The binder covers a surface of strands, adjoining loops and a neighbouring helix on a FeoA family protein from Candidatus Colimorpha enterica. The target sequence shown may be a single domain of that protein, and the binder is a 126-residue nanobody (VHH). All structures and binding outcomes here come from computation, and none has been measured.

Target: MTRKMSELKPGQSGRVTELHNTGDIRRRLLDLGFTPGSVVRCIGKSPLGDPTAFSVKGTVIAVRRADSEKITVAAEERKDNYR

Starting nanobody: QVQLVESGGGLVQPGGSLRLSCAASGSTSSFNIMGWYRQAPGKQRELVAHIVNAASTLYADSVKGRFTISRDNAKNTVYLQMNSLKPEDTAVYYCNEKALKLGGDFYVSLPGEESWGQGTQVTVSS

Numbering runs sequentially along each chain rather than following an antibody scheme. In the starting model, the nanobody's CDR1 and CDR2 loops lie mainly over target I43 to P51, while CDR3 runs along the target strand around V60 and A62 and reaches the helix bearing R28. Each mutant is made from, and compared with, the reference: the best design so far, initially the starting nanobody.

## Mutant 1: S109->P

S109->P in CDR3 is predicted to impair binding severely. In the reference, S109 forms a backbone-to-backbone hydrogen bond with target V60, whereas the mutant cannot be placed reliably on the target. Proline has no amide hydrogen to donate and restricts the backbone, so it probably disrupts this pairing.

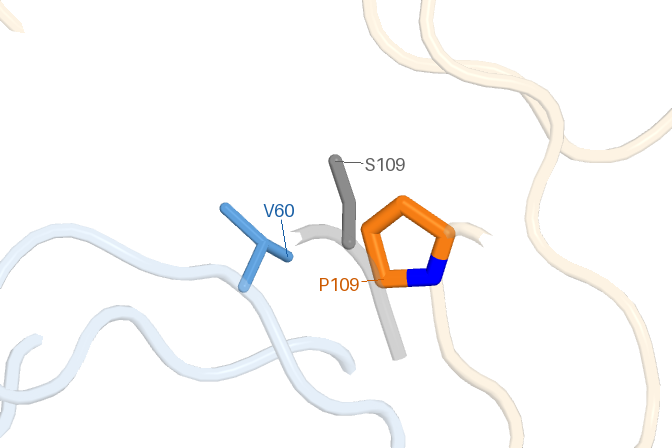
S109->P beside target V60, with the old side chain in gray, the new one in orange and target residues in blue. In every panel, a dashed line is a polar contact in that particular model; the text goes by what most predictions agree on, which may be fewer bonds.

## Mutant 2: S56->V + S109->T

With S56->V + S109->T, predicted binding is greatly reduced. S56 in CDR2 originally rests against target G44 and K45, and S109 pairs with target V60, but the mutant has no dependable binding mode. Both new side chains branch close to the backbone and may crowd places that accommodate serine. Either could be responsible.

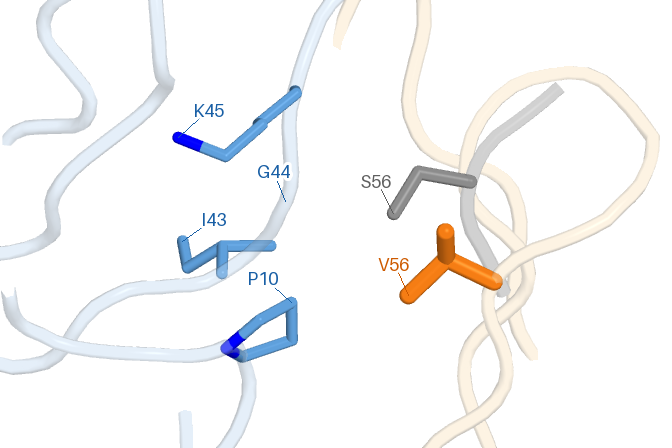
S56->V with target P10, I43, G44 and K45.

## Mutant 3: V52->Y + F106->Y

V52->Y + F106->Y ranks level with the reference. In CDR2, V52 touches target G44, and Y52 extends this to target K45 and A53 while hydrogen bonding to the backbone of target P51. In CDR3, F106 sits among target I25, R28, L29, L32 and I61. Y106 trades target I25 for V63 and adds a hydrogen bond to target D67. Binder F31, N53 and L100 each lose some contact, which may offset the gains. Neither mutation is kept.

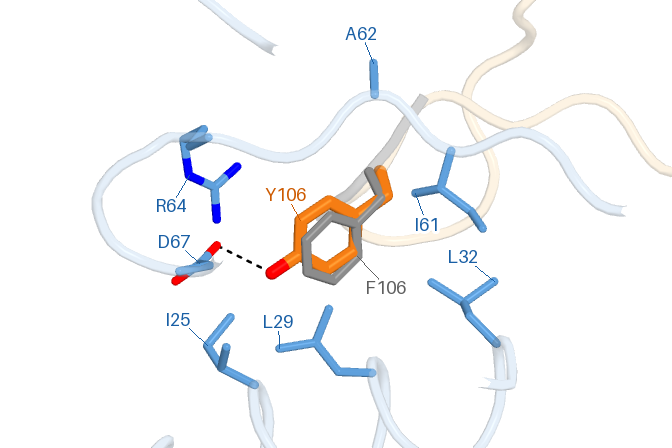
F106->Y among target I25, L29, L32, I61 and D67.

## Mutant 4: V108->I

V108->I in CDR3 is predicted to be harmless, though it offers no gain. Isoleucine meets the same nonpolar target residues as valine, L32 and I61, so its extra carbon appears to fit without reaching anything new. V108 stays.

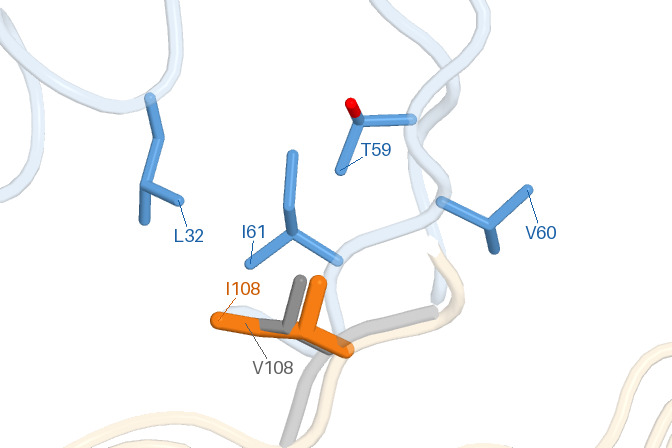
V108->I next to target L32, T59, V60 and I61.

## Mutant 5: L100->Y

L100->Y is expected to reduce affinity sharply. The CDR3 leucine lies against target V60 and A62, and with tyrosine the modelling fails to settle on a convincing complex. A long, rigid ring with a polar tip may not fit this nonpolar spot on the strand.

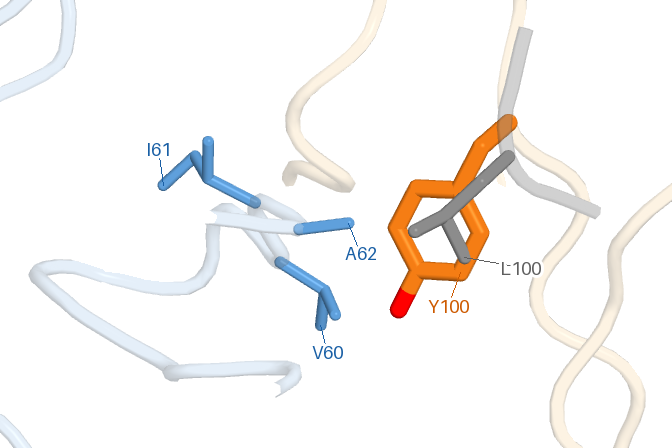
L100->Y, laid onto the reference pose, near target V60, I61 and A62.

## Mutant 6: S109->W + P111->N

The CDR3 pair S109->W + P111->N ranks lower. W109 preserves the backbone bond to target V60 and adds side-chain contact with target V60 and Y82. However, N111 only grazes target G58, where proline lay against both G58 and T59. Binder K98 and L100 also lose target V60, and binder I33 loses target I43. The tryptophan may displace its neighbours, although the loss of proline could matter as well.

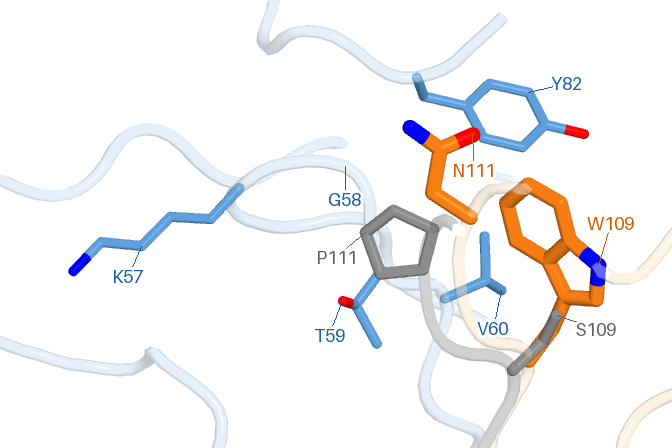
S109->W + P111->N with target G58, T59, V60 and Y82.

## Mutant 7: V52->T + G103->D

Predicted binding is improved by V52->T + G103->D. T52 gives up valine's contact with target G44 and only brushes target I43 and K45. D103 in CDR3 retains glycine's backbone hydrogen bond to target R28 and brings a negative charge near that arginine. Meanwhile, binder F31 shifts from target P51 toward K45, P47 and A53. Charge pairing or the reseated ring could explain the gain, but the two mutations are not tested separately. This mutant becomes the reference.

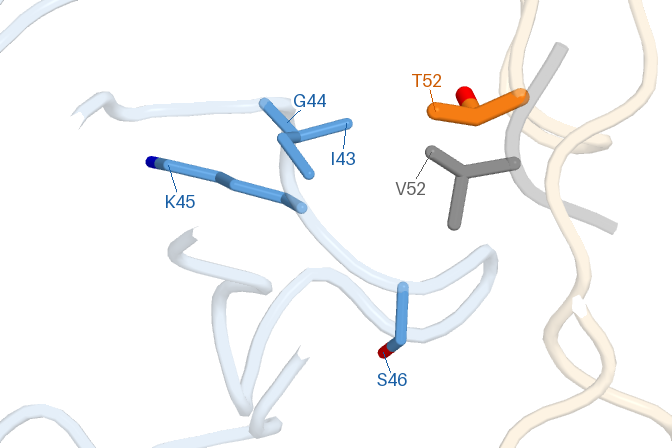
V52->T beside target I43, G44, K45 and S46.

## Mutant 8: F31->I + K98->P

F31->I + K98->P is predicted to be harmful. F31 in CDR1 spans target K45, S46, P47, A53 and A62, of which isoleucine retains only S46 and A62. P98 in CDR3 still touches target V60, as lysine did. Binder T52 gains a hydrogen bond to the backbone of target K45, but binder L100 loses target A62. Reduced coverage at position 31 is a plausible cause, though proline may also strain CDR3.

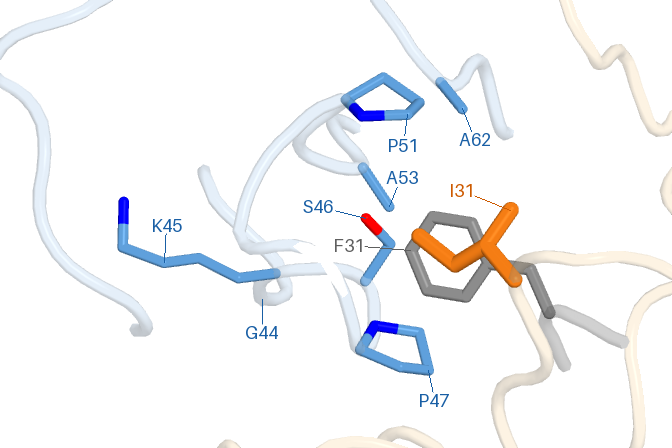
F31->I with target K45, S46, P47, A53 and A62.

## Mutant 9: Y107->W

Y107->W leaves predicted binding unchanged. This CDR3 position keeps its backbone pairing with target A62, and the larger ring now leans on that alanine too. Binder F106 also reaches target V63. These additions bring no clear benefit, and the reference retains Y107.

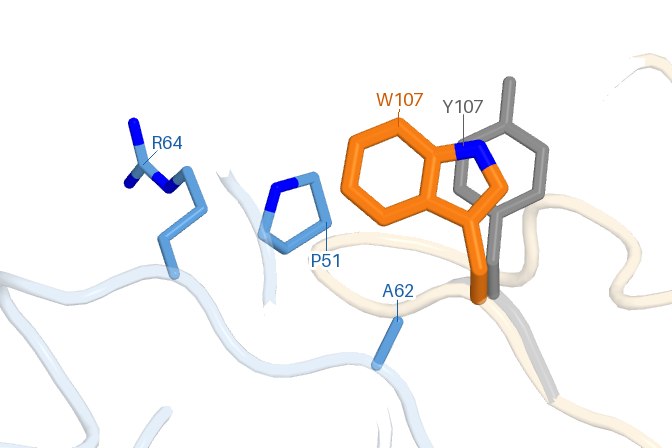
Y107->W near target P51, A62 and R64.

## Mutant 10: F31->G

F31->G ranks far lower. Glycine makes no lasting contact, leaving the phenylalanine's patch of target K45, S46, P47, A53 and A62 without its ring. Binder A54 and L100 lose contacts too, and a new hydrogen bond from binder S56 to the backbone of target K45 does not compensate. This single mutation suggests that the ring is an anchor, although glycine may also loosen CDR1.

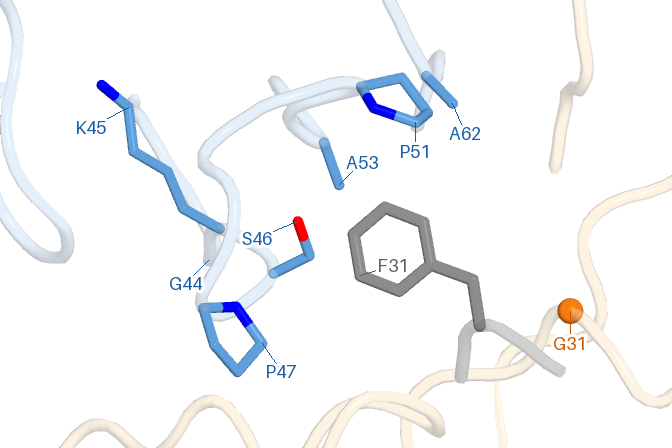
F31->G with target K45, S46, P47, P51, A53 and A62.

## Mutant 11: F31->L + P111->N

F31->L + P111->N is predicted to impair binding. Leucine holds only target P47 from the phenylalanine's patch and turns toward target L48. N111 keeps proline's contact with target G58 and adds a backbone hydrogen bond to target T59, while binder S56 moves closer to target G44 and K45. The result fits a preference for a broad, flat side chain at position 31, but N111 may share the blame.

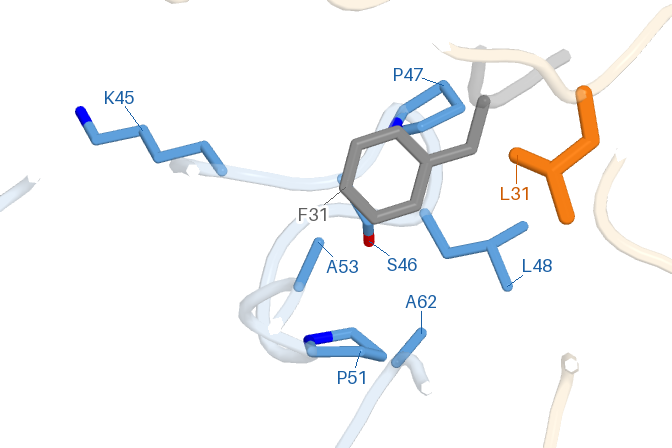
F31->L among target K45, S46, P47, L48, A53 and A62.

## Mutant 12: S56->G + P111->V

A large drop in affinity is expected for S56->G + P111->V. Glycine loses serine's faint contacts with target P10, I43, G44 and K45, and V111 touches target G58 just as proline does. Such small contact changes do not explain the drop. Both mutations allow more backbone freedom, which might leave the loops less ready to bind.

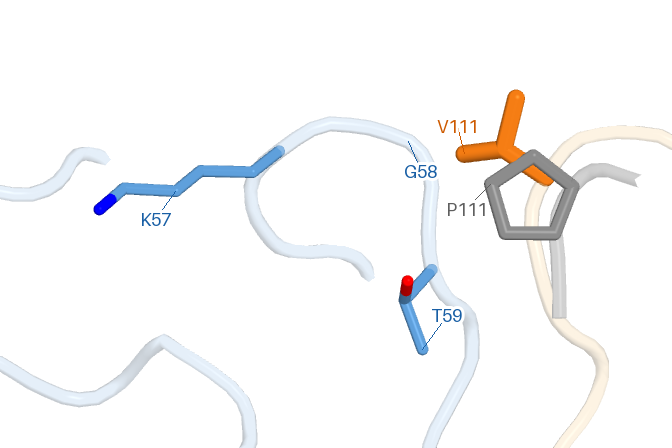
P111->V beside target K57, G58 and T59.

## Mutant 13: L102->R

L102->R in CDR3 ranks higher and becomes the reference. Neither leucine nor arginine makes a persistent contact with the target. Binder F106 gains target V63, but that also happens in mutants that do not improve, so the contacts leave this result unexplained. Arginine may simply suit an exposed position better than leucine.

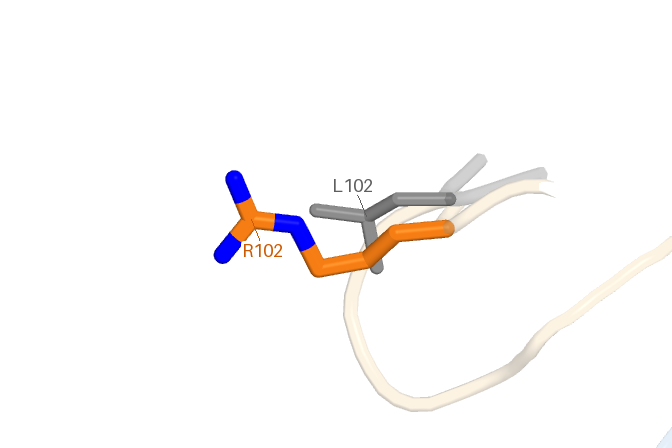
L102->R, with no target residue near enough to be drawn.

## Mutant 14: Y107->W + G112->E

Y107->W + G112->E is expected to enhance affinity. W107 keeps the backbone pairing with target A62 and lays its ring against target P51, A62 and R64. E112 in CDR3, like the glycine before it, has no stable target contact. Binder D105 gains a backbone hydrogen bond to target R64, although binder R102 now sits near that same positive charge and binder V108 loses target L32.

Because Y107->W alone made no difference in an earlier reference, the gain may depend on E112, on the R102 now present, or on the combination. Both mutations enter the reference.

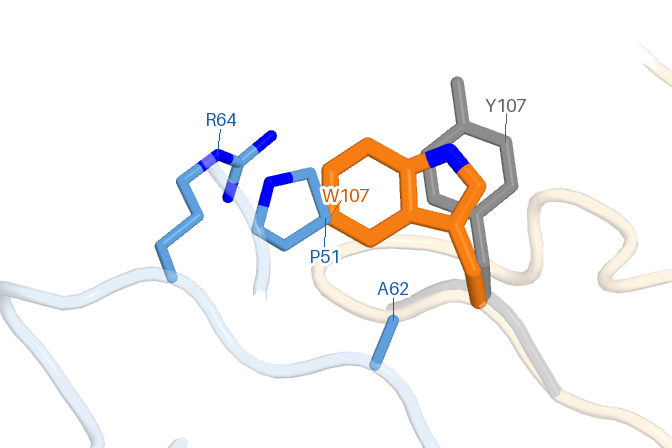
Y107->W with target P51, A62 and R64.

## Mutant 15: S109->L

Predicted binding is reduced with S109->L. Leucine maintains the backbone pairing with target V60, adds side-chain contact there and forms a backbone hydrogen bond to target T59. Further away, binder D105 and W107 lose their hold on target R64, and binder F31 loses target P47. The larger side chain may shift the binder, gaining locally at the expense of the wider interface.

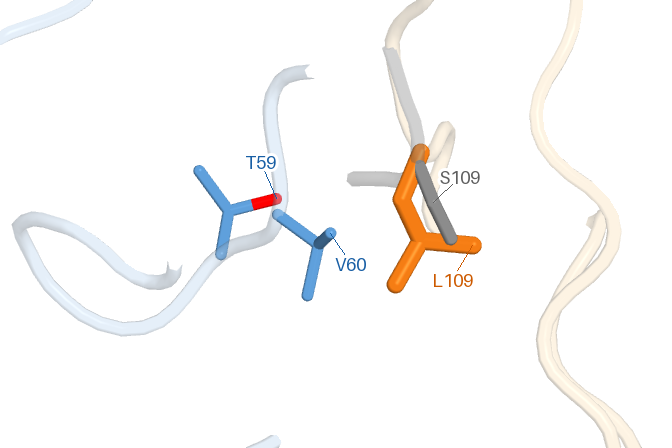
S109->L beside target T59 and V60.

## Mutant 16: T57->I + L58->V

T57->I + L58->V in CDR2 ranks about the same as the reference. I57 lightly touches target P10, where threonine made no consistent contact, and V58 adds target P10 to leucine's contact with target G11. Binder H50 also gains a hydrogen bond to target R41. This edge of the interface appears tolerant, but neither mutation is carried forward.

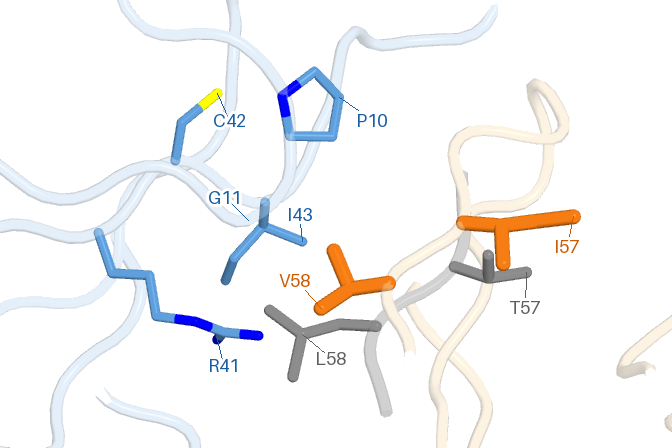
T57->I + L58->V near target P10, G11, R41 and I43.

## The resulting design

The best design overall is mutant 14, carrying V52->T + L102->R + G103->D + Y107->W + G112->E. It ranks far higher than the starting nanobody, and its interface is modelled with confidence, including a salt bridge between binder D103 and target R28.

Final nanobody: QVQLVESGGGLVQPGGSLRLSCAASGSTSSFNIMGWYRQAPGKQRELVAHITNAASTLYADSVKGRFTISRDNAKNTVYLQMNSLKPEDTAVYYCNEKALKRDGDFWVSLPEEESWGQGTQVTVSS

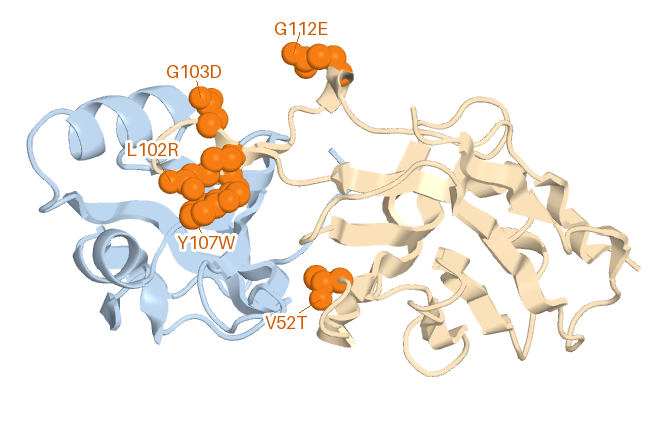
The final complex, with the target in pale blue, the binder in pale orange and side chains that differ from the start as orange spheres.

## What the target wants

The predictions favor a CDR3 that pairs backbone to backbone with target V60 and A62, through binder positions 109 and 107. Serine is preferred at 109, since every mutant carrying proline or a larger side chain there ranks lower. Alongside this pairing, leucine suits position 100 against target V60, and either valine or isoleucine suits 108 against target I61.

Aromatic rings cover the patches on either side. F31 spans target K45 to P47, A53 and A62, while F106 sits between the target helix and I61, where tyrosine also seems tolerated. Tryptophan at 107 over target P51 and R64, an acid at 103 facing target R28, and T52 and E112 all belong to improved designs, though only in combination. R102 is predicted to help on its own, for reasons that remain unclear.

The predictions argue against shrinking F31, putting tyrosine at 100, or adding proline or bulk at 109. S56 and P111 are also best retained, although the evidence for them comes only from paired mutations. Extra contacts at one position are not enough, especially when they come at the cost of existing contacts elsewhere.